# Fitting a helical minibinder to a Labrys thermonuclease family protein

The target, a thermonuclease family protein from Labrys: MIKPVTILLLAATALVAPSWAKVRTMPPRTDVVEGFELRVIDGDTVALGDVRLRIENIDAPETGHASCWYEKQLGQASADILAEFLVGQRVTIRYIGRIDRYDRPLVRIANRVGDVGEQMVKARAALPWAYGAKAKAWRKAQWCGGK

The starting minibinder, of 83 residues: DDDDDDDDRRARNSSSSRDRRAELYEIIAEAFDRLISEFKARARSNDDSGDGSDDDEEALMAEFKRRFKKKLRKVVEELRAAQ

The site is a largely helical surface of the target. Its center is hydrophobic, formed by L74, A77, I81, F85 and A123, with the aromatic pair W69 and Y70 at one end. The acidic D80 and E84 lie along one flank, and the basic K122 and R124 along the other.

The binder meets this surface with two helices. Helix 1 presents I28 and F32 to the center and two acidic residues, E26 and D33, to the basic flank. Helix 2 presents F68 and L72 to the center and two basic residues, K69 and R73, to the acidic flank.

Every structure and binding effect described here comes from computation rather than measurement. Each trial mutates the parent sequence, meaning the best design so far, and is judged against it.

## 1. E26L and K69E

The pair E26L and K69E is predicted to be highly damaging. In the parent, binder E26 on helix 1 forms a salt bridge with target R124, while binder K69 on helix 2 lies against target D80. The variant has no reliable bound structure, so its contacts are unknown. Leucine cannot keep the salt bridge, and glutamate would bring a negative charge beside an aspartate. Either could account for the loss.

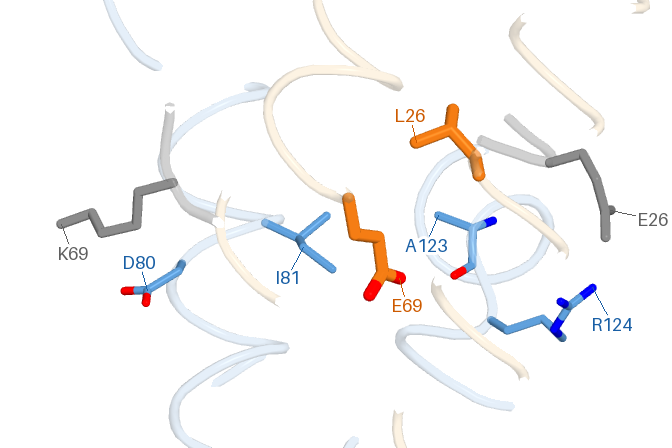
Binder mutations K69E and E26L are overlaid on the parent's pose near target D80, I81, A123 and R124, with old side chains in gray, new ones in orange and target residues in blue. The close-ups each come from a single predicted structure, whose polar contacts are dashed; the text follows the consensus of the predictions, so the two can differ.

## 2. Y25A and E30W

With Y25A and E30W, both on helix 1, predicted binding is much weaker. Binder Y25 rests against target Q119 and K122, whereas binder E30 only grazes target R124. The mutant cannot be placed with confidence. Removing the broad tyrosine ring is a plausible cause, although a bulky tryptophan at the rim might also interfere.

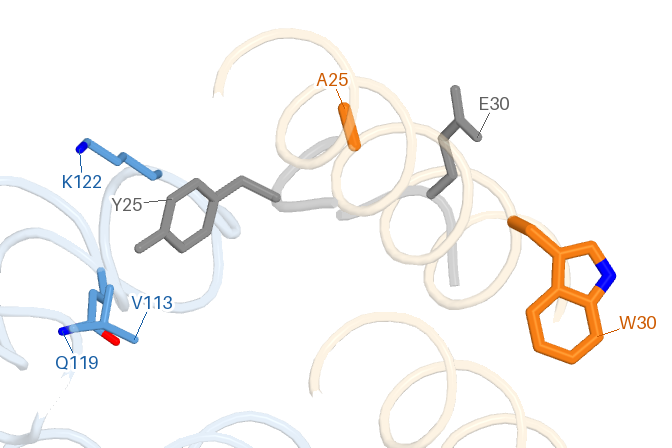
Y25A and E30W are superimposed on the parent's pose beside target V113, Q119 and K122.

## 3. L72Y and L79Y

Introducing L72Y and L79Y on helix 2 is predicted to be severely damaging. Binder L72 fits against target I81 and E84, and binder L79 makes marginal contact with target F85 and V113. No dependable complex emerges for the variant. Tyrosine is larger, flatter and more polar than leucine, and the more closely packed position 72 may be unable to accommodate it.

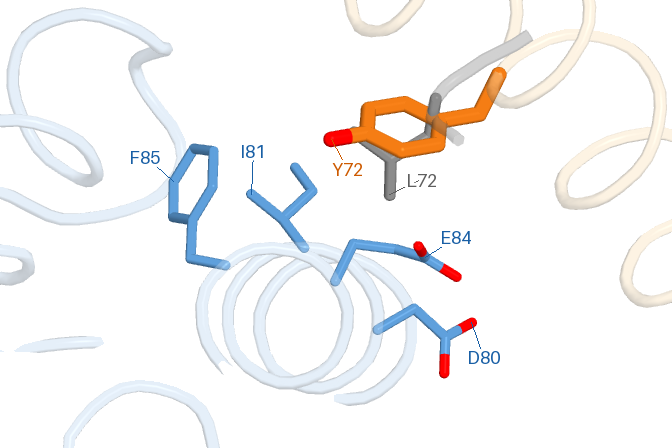
L72Y is laid over the parent's pose among target D80, I81, E84 and F85.

## 4. F39Y and K69R

The mutations F39Y and K69R are predicted to be tolerated, with no clear gain, and are not carried forward. On helix 1, binder F39 touches target W69 and Q73, but the tyrosine keeps only the Q73 contact. On helix 2, the arginine stays against target D80 and adds a salt bridge to it. A small loss and a small gain may cancel, or both may matter little because each side chain keeps its chemical class.

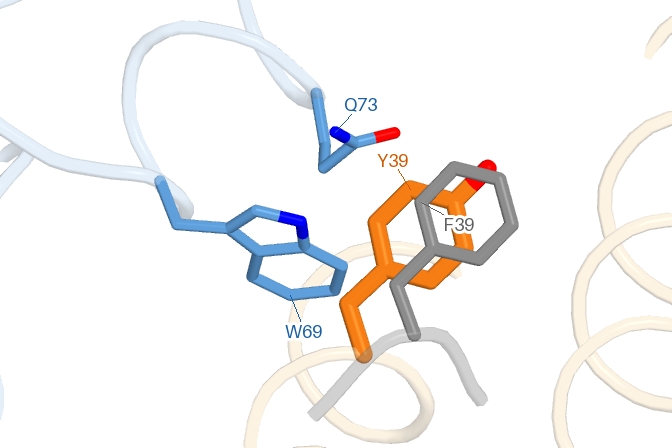
F39Y appears with target W69 and Q73.

## 5. A29S and F68L

Combining A29S with F68L makes predicted binding far weaker. Binder A29 on helix 1 sits close to target A123 and R124, and binder F68 on helix 2 covers target A77 and I81. The variant's placement is too uncertain to reveal new contacts. Serine may force a hydroxyl into a tight space, while leucine may leave part of the hydrophobic center uncovered. The trial does not separate these effects.

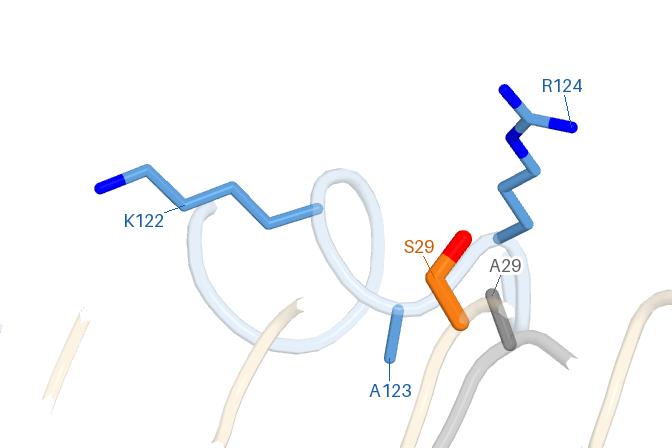
A29S is shown near target K122, A123 and R124.

## 6. F68Y and K69A

The neighboring helix 2 mutations F68Y and K69A are predicted to be very damaging. The parent's phenylalanine lies on target A77 and I81, and its lysine on target D80, but the mutant finds no well-defined position. Tyrosine could bury a hydroxyl against side chains that offer no hydrogen bond. Alanine, meanwhile, gives up both reach and positive charge at the acidic flank.

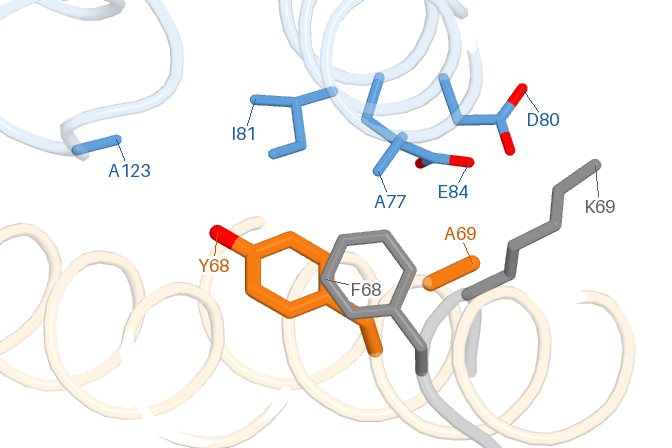
F68Y and K69A are drawn with target A77, D80, I81, E84 and A123.

## 7. F32Y, K40G and K65M

With F32Y, K40G and K65M, predicted binding is weaker. On helix 1, binder F32 nestles among target L74, A77, I81 and A125, and binder K40 leans on target Y70. Binder K65 on helix 2 only brushes target Q73 and Q76. Without a trustworthy model of the new complex, the causes remain conjecture: the added hydroxyl may suit the nonpolar pocket poorly, and glycine removes a contacting side chain and may loosen the helix.

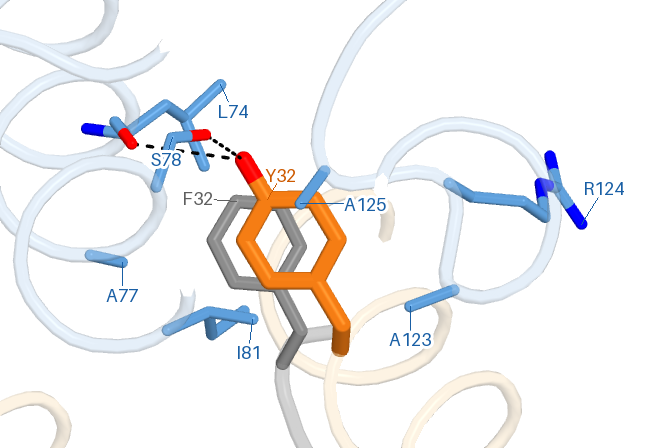
F32Y is seen among target L74, A77, S78, I81 and A125.

## 8. I28K and R73E

Together, I28K and R73E are predicted to be strongly damaging. Binder I28 on helix 1 contacts target I81, F85 and A123, and binder R73 on helix 2 forms a salt bridge with target E84. How the variant would sit is unresolved, but chemistry suggests two penalties. Lysine would bury a charge among hydrophobic groups, and glutamate would replace attraction to target E84 with repulsion.

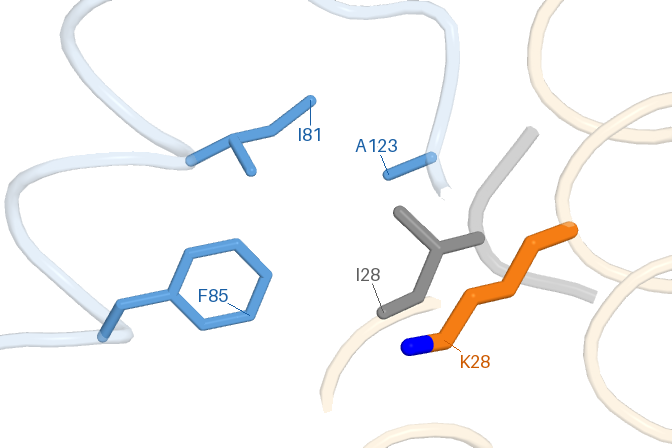
I28K is overlaid on the parent's pose next to target I81, F85 and A123.

## 9. F32D and F68L

The double mutation F32D and F68L gives much weaker predicted binding. The parent's two phenylalanines, one from each helix, converge on target A77 and I81, and binder F32 also reaches target L74 and A125. The variant yields no convincing arrangement. Stripping water from an aspartate in this pocket is probably costly, although F68L, also present in trial 5, may share the blame.

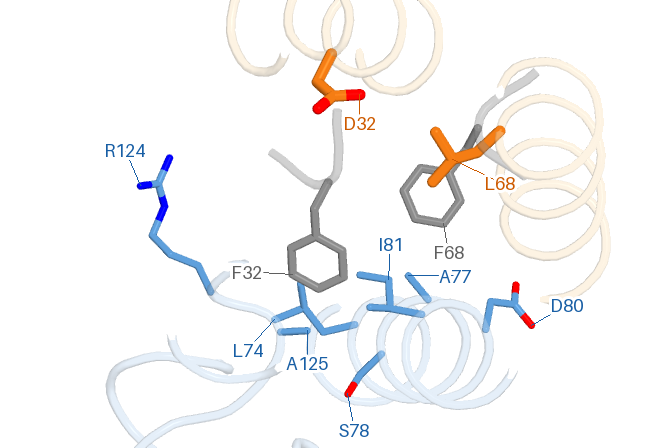
F32D and F68L are superimposed on the parent's pose near target L74, A77, D80, I81 and A125.

## 10. R42L, D56E and V76A

The set R42L, D56E and V76A is predicted to be highly advantageous, and the variant becomes the parent sequence. On helix 2, binder V76 touches target E84 and F85, whereas alanine touches only E84. Elsewhere, binder L79 now settles against target F85 and binder M61 against target Q73, while binder R80 loses its hydrogen bond to the backbone of target V87. The smaller side chain may let helix 2 seat itself better.

The other mutations make little direct contact. Binder position 42 on helix 1 goes from no consistent contact to a faint one with target Y70, and binder position 56 on helix 2 has no lasting partner before or after. Either could still contribute indirectly.

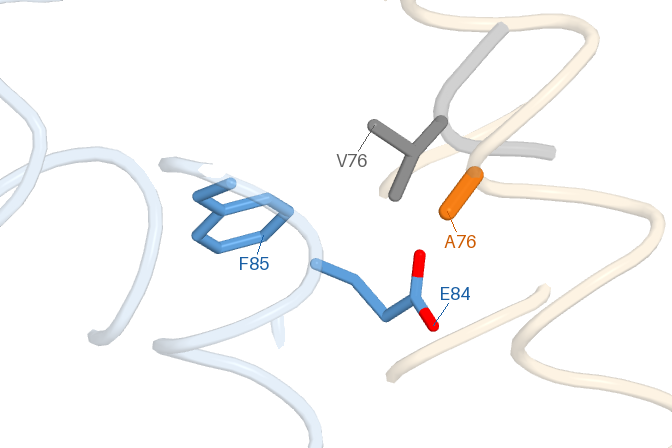
V76A is shown with target E84 and F85.

## 11. Y25F, I36A and R80N

With Y25F, I36A and R80N, predicted binding is essentially unchanged, and the parent sequence stays. Phenylalanine at binder position 25 loses the hydrogen bond to target Q119, but keeps the ring against target F85, Q119 and K122 and adds V113. Alanine at position 36 on helix 1 still reaches target L74. On helix 2, asparagine at position 80 retains the hydrogen bond to the backbone of target E84, trading the salt bridge with that residue for a hydrogen bond to target Q89. These exchanges appear roughly even.

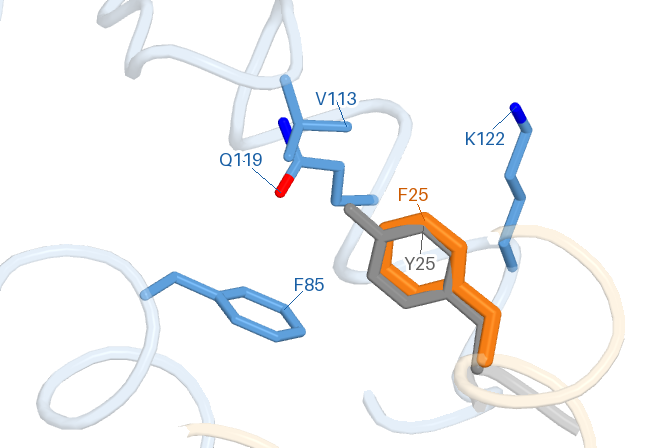
Y25F appears beside target F85, V113, Q119 and K122.

## 12. E57V, A76V and Q83P

The combination of E57V, A76V and Q83P is predicted to be damaging. Binder position 57 on helix 2 loses its hydrogen bond to target Y70, and the terminal position 83 loses its contact with target R112, although binder A82 gains a backbone hydrogen bond there. The restored valine again touches target F85 as well as E84.

Binder L79 meanwhile leaves target F85, binder A43 leaves target Y70, and binder R80 loses its bond to the backbone of target E84. Valine may be displacing helix 2, but the polar side chains removed alongside it could matter as much.

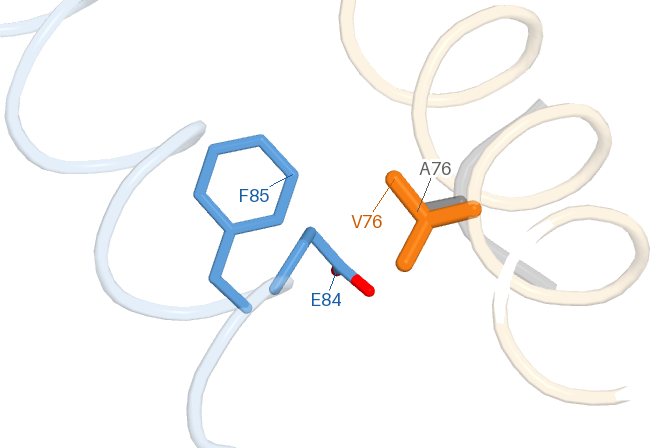
A76V is drawn next to target E84 and F85.

## 13. L72R and R73K

After L72R and R73K on helix 2, predicted binding is far weaker. Binder L72 is wedged against target D80, I81 and E84, whereas binder R73 now scarcely reaches target E84. The mutant has no credible bound geometry. Since R73K preserves charge at a marginal contact, L72R is the likelier cause. Despite the nearby acids, this position seems to need a leucine-like fit against target I81, a reading that also suits trial 3.

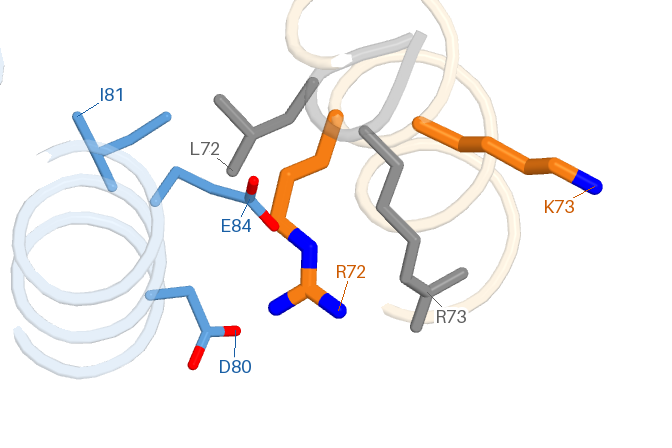
L72R and R73K are shown with target D80, I81 and E84.

## 14. I36K, K69R and A76V

The mutations I36K, K69R and A76V are together predicted to be damaging. Their own contacts do not explain this. Lysine at binder position 36 stays on target L74 and adds a backbone hydrogen bond to target Y70, arginine preserves the salt bridge to target D80, and valine still touches target E84.

As in trial 12, however, binder L79 parts from target F85 and binder A43 from target Y70. The two trials share A76V, which suggests that extra bulk here disturbs packing elsewhere, though neither tests it alone.

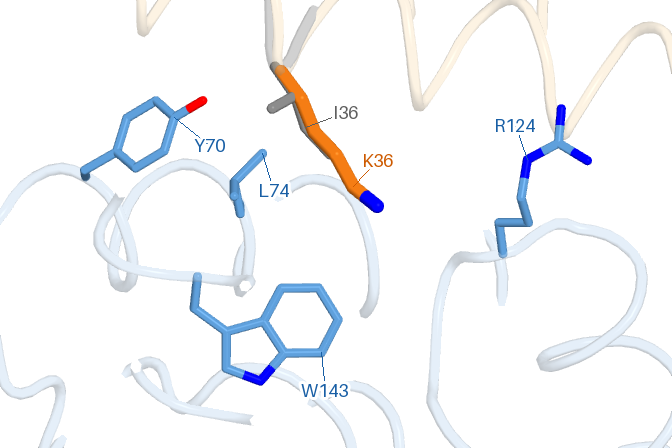
I36K is seen with target Y70, L74, R124 and W143.

## 15. A29G and I36A

With A29G and I36A on helix 1, predicted binding is stronger, and both mutations enter the parent sequence. Glycine gives up alanine's packing against target A123 and R124 and makes a backbone hydrogen bond to R124. Alanine at position 36 keeps the contact with target L74 and adds a backbone hydrogen bond to target Y70. Binder F39 also gains contact with target W69.

Smaller side chains plausibly let the helix approach more closely, which would fit the result with the larger serine in trial 5. I36A brings no net gain in the combination of trial 11, so the benefit may depend on glycine or on the pair.

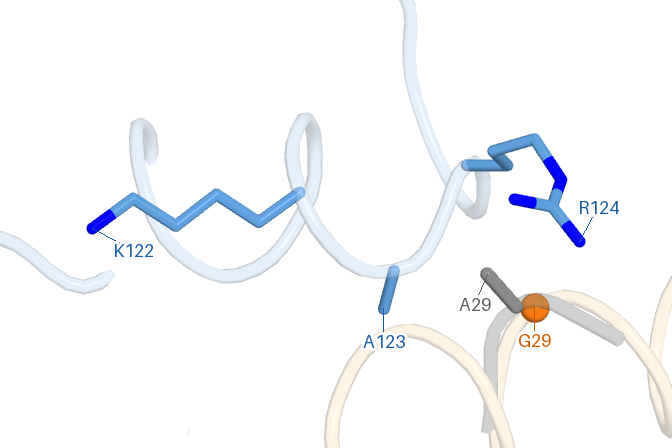
A29G appears near target K122, A123 and R124.

## 16. Y25F, N46K and M61R

The set Y25F, N46K and M61R is predicted to be tolerated without clear benefit, and is not kept. As in trial 11, phenylalanine exchanges the hydrogen bond to target Q119 for contact with target V113, suggesting that the ring matters more than its hydroxyl. Binder position 46 on helix 1 has no persistent target contact in either form. On helix 2, arginine lies against target W69 as methionine does, perhaps because both are long and flexible.

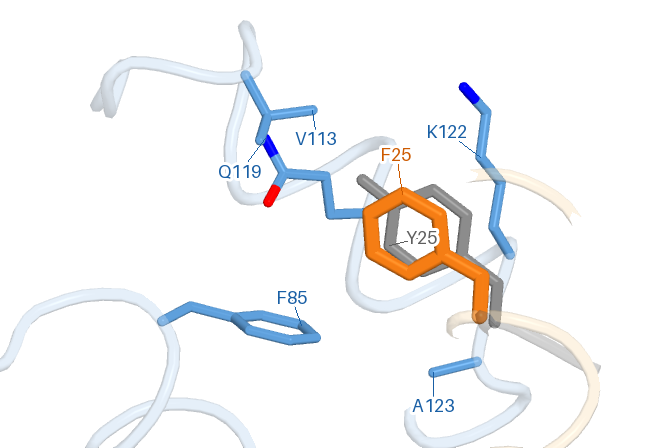
Y25F is drawn among target F85, V113, Q119, K122 and A123.

## The resulting design

The best design is that of trial 15, which carries A29G, I36A, R42L, D56E and V76A. Its predicted binding is much stronger than that of the starting design, and its interface is modelled with confidence.

Its sequence: DDDDDDDDRRARNSSSSRDRRAELYEIIGEAFDRLASEFKALARSNDDSGDGSDDEEEALMAEFKRRFKKKLRKVAEELRAAQ

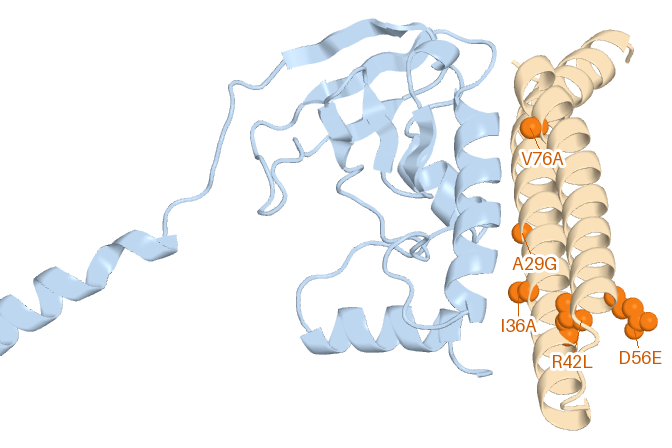
The whole final complex is shown with the target in pale blue, the binder in pale orange and the side chains that differ from the start as orange spheres.

## What this target wants from a binder

The predictions favor a nonpolar core of binder I28, F32, F68 and L72 gathered around target I81. Every variant that places a charge or a tyrosine in this core has weaker predicted binding. Aromatic rings at binder positions 25 and 39 extend the interface toward target F85 and K122 at one end and target W69 and Q73 at the other. There, either phenylalanine or tyrosine appears acceptable.

Along the flanks, the predictions favor complementary charge: acidic binder residues 26 and 33 for target R124, and lysine or arginine at binder position 69 for target D80. Binder position 80 suits a hydrogen-bond donor for the backbone of target E84.

Between the large side chains, the predictions favor small ones, with glycine at binder position 29 and alanine at 36 and 76, probably to let the helices sit close to the target. Because every trial combines mutations, these individual preferences remain inferences. On this evidence, the things to avoid are polar groups in the core, like charges facing the acidic flank, loss of the ring at binder position 25 and extra bulk at binder position 76.